# Substitutions in an antibody Fv modelled against ribosomal protein eS24

The starting design was an antibody Fv modelled against a strand-rich surface, and a neighbouring helix and loop, of small ribosomal subunit protein eS24 from Thermoproteota. All structures and effects described here are predictions from a structural model, plausible but untested by experiment.

Target sequence: MNIVLLEQKLGKVGYTSNIAEGVTATVVDEKLNKLLGRLEVIILIDHMTTGTPSRATIRDFVARLYDIDPQLVIVKEILSEFGRGRSKAHIHIYESFERLRLLEPKYILRRHGIQV

Starting design: VH: DVQLQESGPSLVKPSQTLSLTCSVTGDSITNGLWSWIRKFPGNRLEYMGYVRYRRSAEYNPSLKSRISITRDTSKNQYYLDLNSVTTEDTATYYCANRNGSYWGQGTLVTVSA VL: DIVLTQSPATLSVTPGNSVSLSCRASQSVGYGLHWYQQKSHESPRLLIKAASTLASGIPSRFSGSGSGTDFTLSINSVETEDFGMYFCQQLYIDLSTFGGGTKLEIK

Predicted structure:
Amino acid sequence: MNIVLLEQKLGKVGYTSNIAEGVTATVVDEKLNKLLGRLEVIILIDHMTTGTPSRATIRDFVARLYDIDPQLVIVKEILSEFGRGRSKAHIHIYESFERLRLLEPKYILRRHGIQV
Amino acid sequence: DVQLQESGPSLVKPSQTLSLTCSVTGDSITNGLWSWIRKFPGNRLEYMGYVRYRRSAEYNPSLKSRISITRDTSKNQYYLDLNSVTTEDTATYYCANRNGSYWGQGTLVTVSA
Amino acid sequence: DIVLTQSPATLSVTPGNSVSLSCRASQSVGYGLHWYQQKSHESPRLLIKAASTLASGIPSRFSGSGSGTDFTLSINSVETEDFGMYFCQQLYIDLSTFGGGTKLEIK
Repeated sequence: MNIVLLEQKLGKVGYTSNIAEGVTATVVDEKLNKLLGRLEVIILIDHMTTGTPSRATIRDFVARLYDIDPQLVIVKEILSEFGRGRSKAHIHIYESFERLRLLEPKYILRRHGIQV
Repeated sequence: DVQLQESGPSLVKPSQTLSLTCSVTGDSITNGLWSWIRKFPGNRLEYMGYVRYRRSAEYNPSLKSRISITRDTSKNQYYLDLNSVTTEDTATYYCANRNGSYWGQGTLVTVSA
Repeated sequence: DIVLTQSPATLSVTPGNSVSLSCRASQSVGYGLHWYQQKSHESPRLLIKAASTLASGIPSRFSGSGSGTDFTLSINSVETEDFGMYFCQQLYIDLSTFGGGTKLEIK
């Protein structure tokens, strides 16, 4: 059983990267939920000249930034802001795949290609 | 509730080492990055450096020759040592997490003969 | 390395009026910029996270905007408790830096 020490991954607020052509993402907030074994992250995405990026693109960016297996990353929701090429993504990063499967609802698991 | 509290001397003589402790409650210092920041008379803030659990500290280049930031996870404390101080090191010293959500109350350290 | 320039250095305002404070970065920091308020004898208080996100417990009369190199903190209808120092901070890289501050004072 390989459990990620999520507390050691904190400190990424402010980090910004181009995650696709014309799309930048910045970490806005991090909250460690020790009881649920997950890190809850808010990402601000600027996509002024393009559409909202895919969940896969966001998932891959988060996995690279936090140096974690993409299978432990759930893109919970993506909310677009009115009149702007800007979105917020709410992300859950789990300490283990077992915890992820236990806590996320089936429709979220299916959305991420996880067998239920 | 996460709380940070600075402690140490309020007066240090020139050429000595300024040593401060940050005591953290409500969270473990193994979580993320922990910083020292100082505010000079005249309201200028300077980021001094940070420490993380498994790595060496990183320091502001202007201080690198005289600064050390260390930690003791068993006491849940981290420390600032600033060597060879001068009166220009007179400032209020803060500990804070890097994300900026938690700050200590600050401690004024005066460097004077 | 990343220099943040705040302007004006001092801003005098009558309570009830609105103000804007500027922070300019010497290179792009994306949205990686925080705003703080610091009153006399207090530690800095986080107001705005990542350019535009209001921190928990902060009144909605505070707002932030901008990205890249040009950032603005806006205070709609300044109240007497708002007087004090305001700082921007870049978190784009691990070794953060602060702006020189803007003093908001009563006119």

Binder residues are marked HC (heavy chain) or LC (light chain) and numbered sequentially along each chain, without an antibody numbering scheme.

The HC covered the helix and loop. HC N31, G32 and Y53 met target E7, Q8 and L10, while HC R98 hydrogen-bonded to the backbone of target G11 and V13. The LC lay across the strands, with LC Y31 against target T26, L44 and D46, LC L91 and Y92 against target V13 and T16, and LC K49 in a salt bridge with target D29. Each step was made from, and compared with, the working design, the best available at that point.

## 1. HC R52Q, HC R55Y and LC I93N

The variant was predicted to bind much more tightly than the start. None of the replaced residues had held a steady target contact. In CDR-H2, HC Q52 now hydrogen-bonded to the backbone of target Q8, and HC Y55 to target K9 and D67. In CDR-L3, LC N93 paired backbone to backbone with target T16, although LC Y31 and D94 lost hydrogen bonds.

Removing arginines near a target lysine may also have eased repulsion, but the individual contributions could not be separated. The variant became the working design.

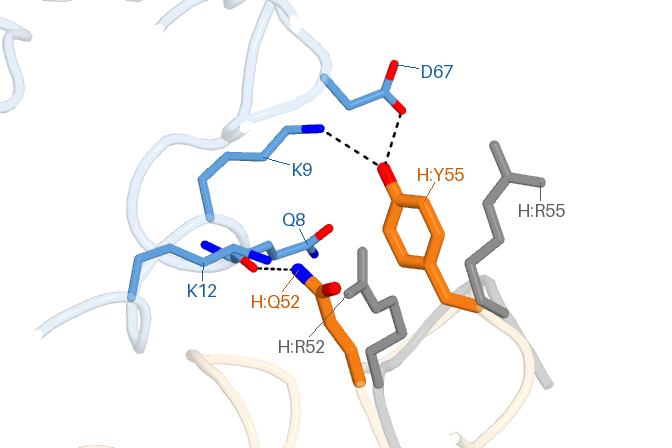
HC R52Q and R55Y near target Q8, K9, K12 and D67, with the old binder laid onto the new pose (old side chains gray, new ones orange, target residues blue). Here and below, any dashes link polar atoms that lie close in one sampled model; the description keeps to bonds found in a majority of the models.

## 2. HC T30D

This substitution scored below the working design and was discarded. Threonine and aspartate alike only grazed target Q8 from CDR-H1, but HC G32, Q52 and R98 lost hydrogen bonds to the target backbone. The effect therefore seemed indirect, perhaps a shift in how the HC was seated.

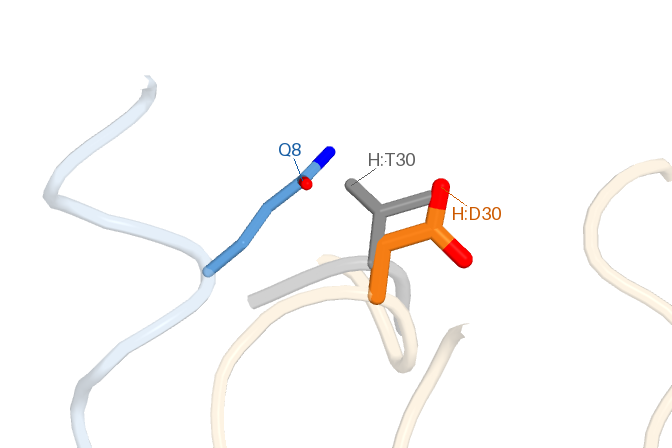
HC T30D beside target Q8.

## 3. HC R98F

Phenylalanine at this CDR-H3 position was predicted to be damaging. It packed against target Y15 but could not donate the arginine's hydrogen bonds to the backbone of target G11 and V13. Bonds from HC G32, Q52 and Y55 to the helix also disappeared, apparently outweighing new contacts with target K12, S17 and N18. HC R98 was retained.

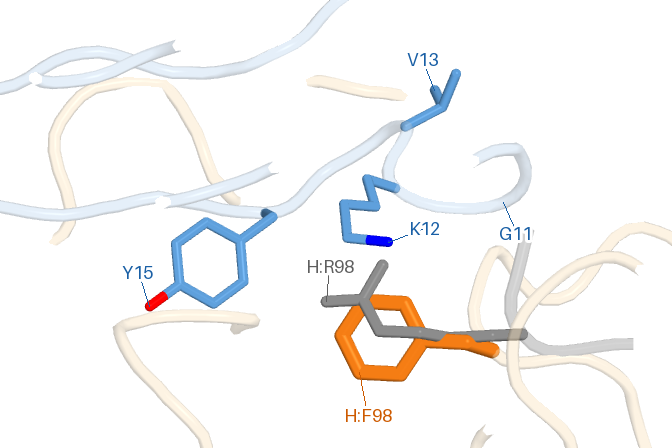
HC R98F with target G11, K12, V13 and Y15.

## 4. LC Y92I

The isoleucine variant was predicted to bind more weakly and was set aside. The CDR-L3 tyrosine had both rested on target T16 and hydrogen-bonded to target N18. Isoleucine preserved only the packing, suggesting that the ring's reach and polar tip mattered.

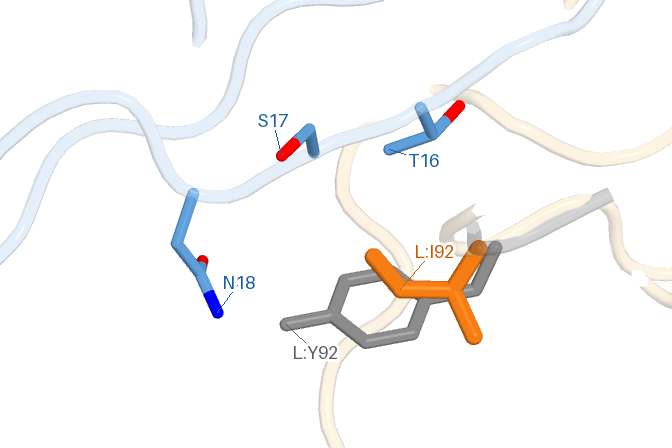
LC Y92I beside target T16, S17 and N18.

## 5. LC G30Y, LC Y31Q and LC H34M

The combination scored far below the working design and was dropped, with no reliable pose obtained. LC G30 had lain close to target T16, T24 and T26, LC Y31 had covered target T26, L44, D46 and R86, and LC H34 had packed against target V13. Crowding in CDR-L1 or loss of aromatic packing could have been responsible, but no single cause could be assigned.

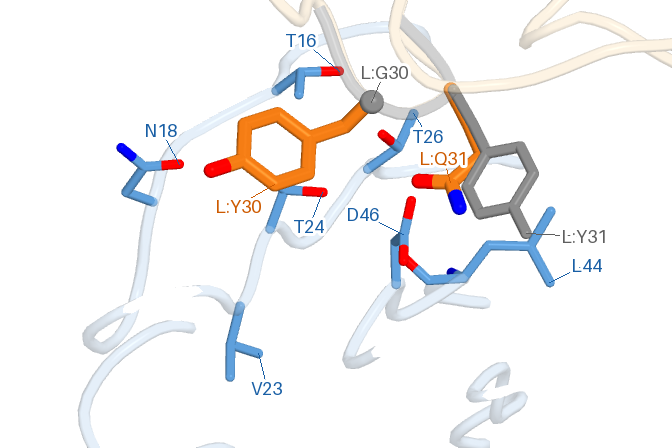
LC Y31Q and G30Y laid onto the earlier pose, with target T16, N18, V23, T24, T26, L44 and D46.

## 6. HC Q52T, LC Y31N and LC Y92M

Together these were predicted to be highly damaging, and none was kept. The shorter HC T52 no longer bonded to target Q8, and LC M92 packed on target T16 without bonding to N18. LC N31 still met target T26 and L44 and gained a hydrogen bond to D46, but stopped packing against D46 and R86.

Elsewhere, HC Y55 lost its hydrogen bonds, and HC R54 approached the like-charged target K9. The penalty may thus have had several sources.

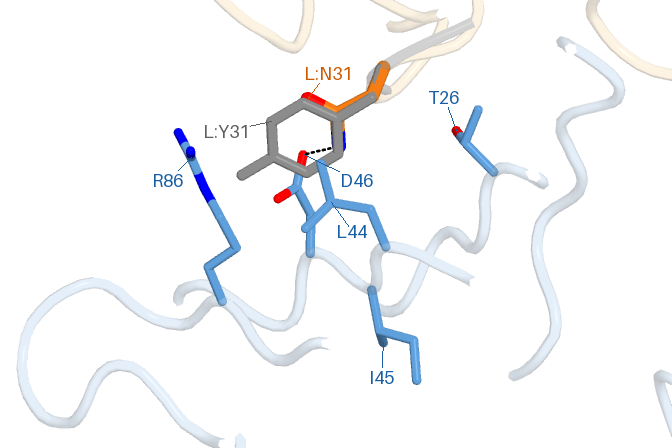
LC Y31N with target T26, L44, I45, D46 and R86.

## 7. HC N31Y, HC Y55R and LC N93A

Predicted binding was much weaker, and the variant, which could not be placed with confidence, was rejected. HC N31 had packed against target E7, where a ring might be too bulky. HC R55 restored a positive charge in place of the tyrosine that bonded to target K9 and D67. LC N93 had bonded to target T16 through its backbone, which alanine could in principle still do.

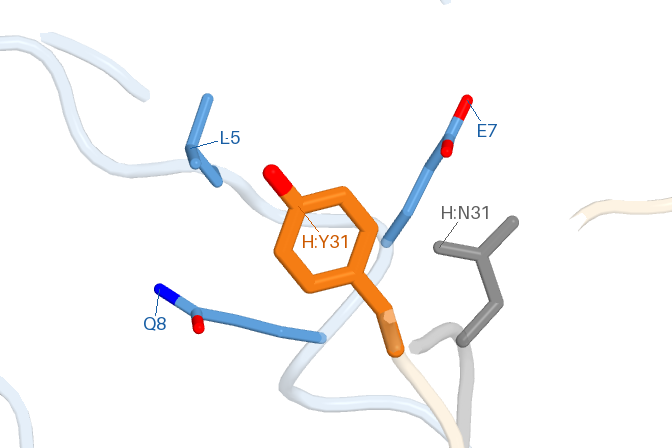
HC N31Y near target L5, E7 and Q8.

## 8. LC L91M

Methionine scored below leucine, which stayed in place. It still packed against target G14, but the backbone pairing of LC positions 91 and 93 with target T16 was lost. Leucine's shape may have held CDR-L3 in register with the target strand better than a flexible, unbranched side chain could.

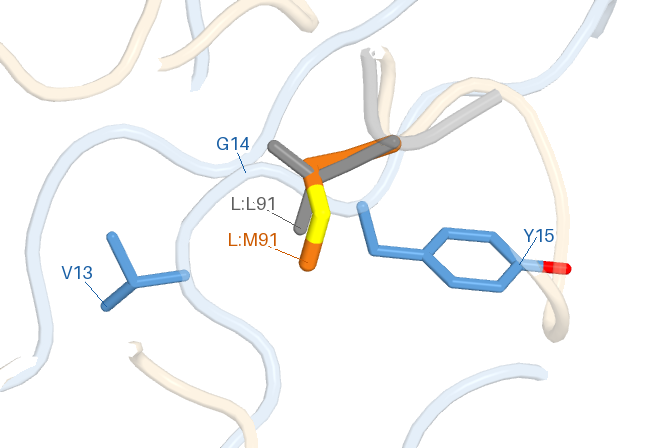
LC L91M with target V13, G14 and Y15.

## 9. LC Y31D

On its own, this substitution was predicted to be severely damaging. No dependable pose remained, and it was not adopted. The tyrosine had spread over target T26, L44, D46 and R86. Aspartate would cover much less of that surface and bring a negative charge near target D46, probably a poor exchange even with R86 nearby.

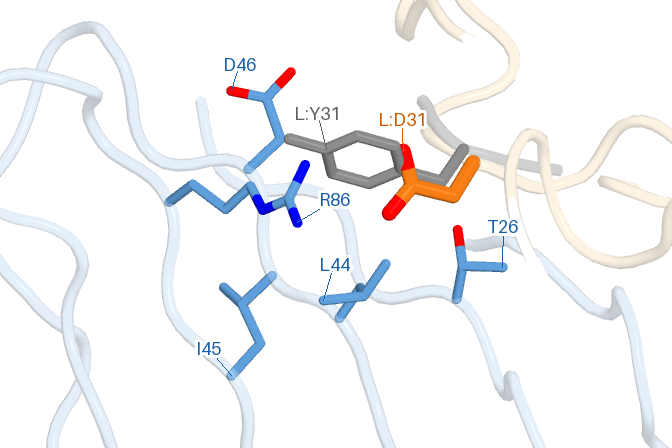
LC Y31D laid onto the earlier pose, with target T26, L44, I45, D46 and R86.

## 10. HC Y53E, LC V29I and LC Y92D

This variant was expected to bind far more weakly and was abandoned without a credible pose. Acidic residues replaced the rings that had packed on target Q8 (HC Y53) and T16 (LC Y92), where burying a charge could be costly. LC V29 had only brushed target T16, and the effect of isoleucine there remained unresolved.

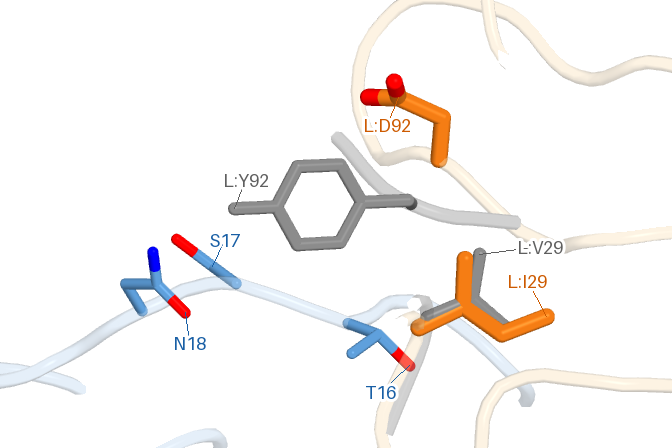
LC Y92D and V29I laid onto the earlier pose, beside target T16, S17 and N18.

## 11. LC L91I

Isoleucine scored far below the working design and was not carried forward. The model could no longer settle on a pose. Leucine had fitted against target G14 while its backbone paired with target T16, and branching closer to the main chain may have obstructed that approach. Taken with step 8, this suggested that shape mattered beyond hydrophobicity.

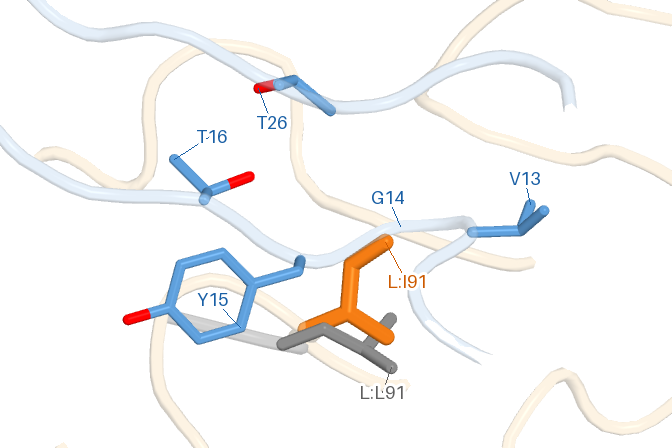
LC L91I laid onto the earlier pose, with target V13, G14, Y15, T16 and T26.

## 12. LC V29L

Leucine was predicted to be advantageous and entered the working design. Its own contacts stayed faint, extending from target T16 to T24 and T26. However, LC Y31 now packed on target I45, LC H34 bonded to the backbone of target G14, and HC L33 met target K12.

The larger side chain may have reseated CDR-L1. HC G32 and R98 lost their hydrogen bonds to the target backbone, so those bonds appeared dispensable in this arrangement.

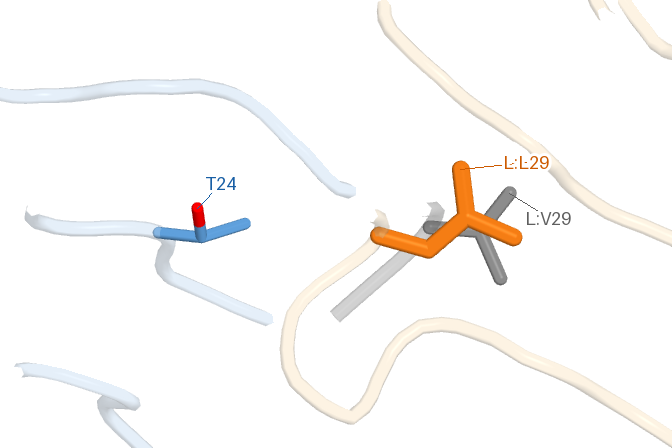
LC V29L beside target T24.

## 13. LC T53Y

Tyrosine was predicted to be tolerated, scoring about level with the working design, and was not adopted at this step. It kept the CDR-L2 contact with target V28 and extended to target L44, while HC L33 lost its packing on target K12. The added coverage brought no clear net benefit.

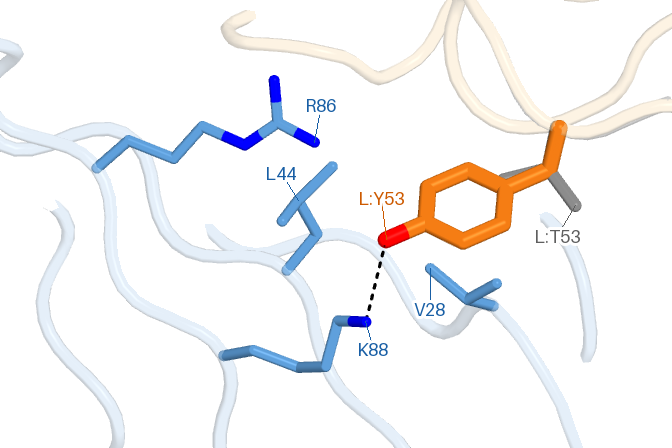
LC T53Y with target V28, L44, R86 and K88.

## 14. HC T30E, HC Y53H and LC G32Y

These substitutions scored far below the working design, gave no trustworthy pose and were discarded. HC T30 had skimmed target Q8, and HC Y53 had packed against it. LC G32 had been close enough for a backbone hydrogen bond to target T26, probably leaving little room for a ring. Such a clash was plausible, but it was not tested apart from the HC changes.

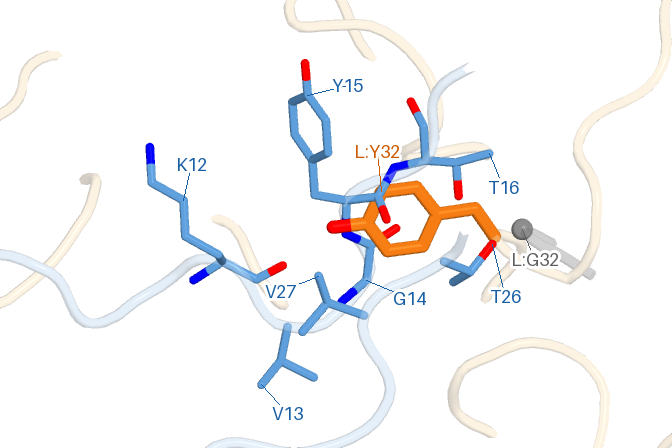
LC G32Y laid onto the earlier pose, with target K12, V13, G14, Y15, T16, T26 and V27.

## 15. HC G32N, LC K49Y and LC T53Y

The resulting Fv was predicted to bind more tightly and became the working design. At framework position LC 49, the lysine's hydrogen bond to the backbone of target V28 gave way to tyrosine packing on target V13 and V28, a hydrophobic patch suited to a ring. LC Y53 also rested on target V28 and bonded to K88. HC N32 made only light contact with target L10 and G11.

Because LC T53Y alone had been neutral, the gain presumably involved one or both of the other substitutions, possibly in cooperation with it.

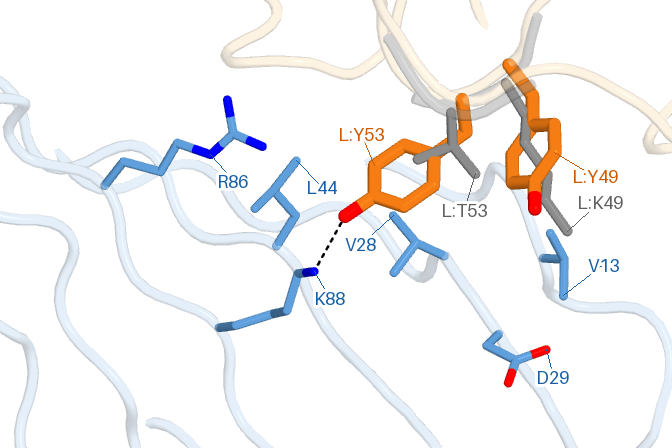
LC K49Y and T53Y with target V13, V28, D29, L44, R86 and K88.

## 16. LC Y92N

Asparagine was predicted to be strongly damaging, so tyrosine was kept. The ring had packed along target T16 and S17 and bonded to N18, whereas asparagine scarcely reached T16. LC Y31 also lost its contact with target I45. Alongside step 4, this implied that neither a short polar residue nor a purely hydrophobic one could do the tyrosine's job.

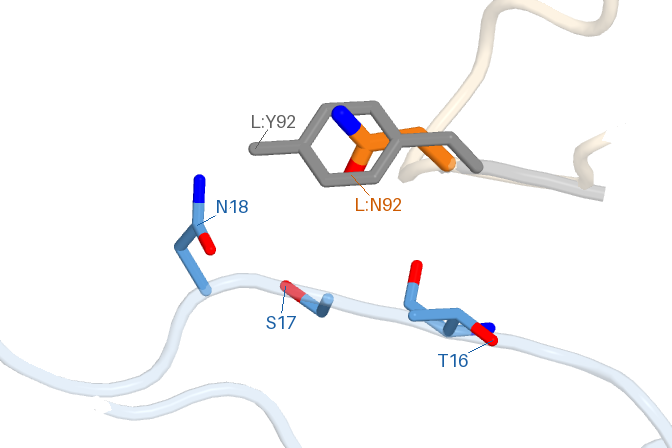
LC Y92N beside target T16, S17 and N18.

## The final design and the preferences of the target

The best design came from step 15 and was predicted to bind much more tightly than the start, with a confidently modelled interface. It carried HC G32N, R52Q and R55Y, and LC V29L, K49Y, T53Y and I93N.

Final design: VH: DVQLQESGPSLVKPSQTLSLTCSVTGDSITNNLWSWIRKFPGNRLEYMGYVQYRYSAEYNPSLKSRISITRDTSKNQYYLDLNSVTTEDTATYYCANRNGSYWGQGTLVTVSA VL: DIVLTQSPATLSVTPGNSVSLSCRASQSLGYGLHWYQQKSHESPRLLIYAASYLASGIPSRFSGSGSGTDFTLSINSVETEDFGMYFCQQLYNDLSTFGGGTKLEIK

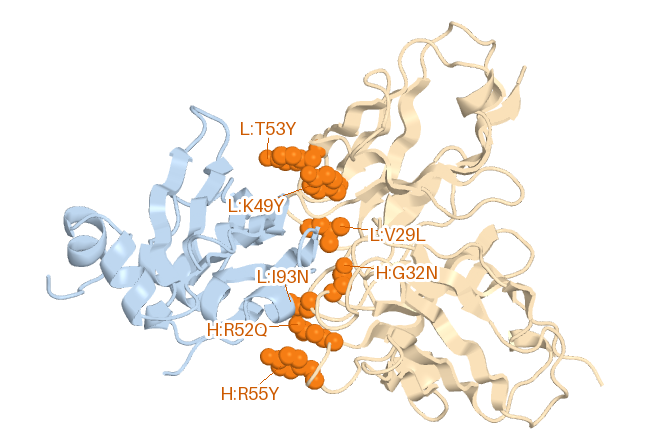
The whole final complex, with the target in pale blue, the binder in pale orange and side chains that differ from the start as orange spheres.

The predictions favored an LC fitted closely to the target strands. The clearest preferences were for leucine at LC 91, compatible with backbone pairing to target T16; tyrosine at LC 92, reaching along target T16 to N18; and a broad aromatic residue at LC 31, over target L44, I45, D46 and R86. Leucine was preferred to valine at LC 29. Support for tyrosines at LC 49 and 53 around target V28, and for asparagine at LC 93, came only from combined substitutions.

At the target helix, the predictions favored neutral hydrogen-bonding residues, HC Q52 and Y55, again as part of a combination. They argued against aspartate at HC 30 or LC 31, phenylalanine in place of HC R98, methionine or isoleucine at LC 91, and shorter side chains at LC 92. Less certainly, they also disfavored bulky replacements for the glycines at LC 30 and 32, where CDR-L1 lay close to the target.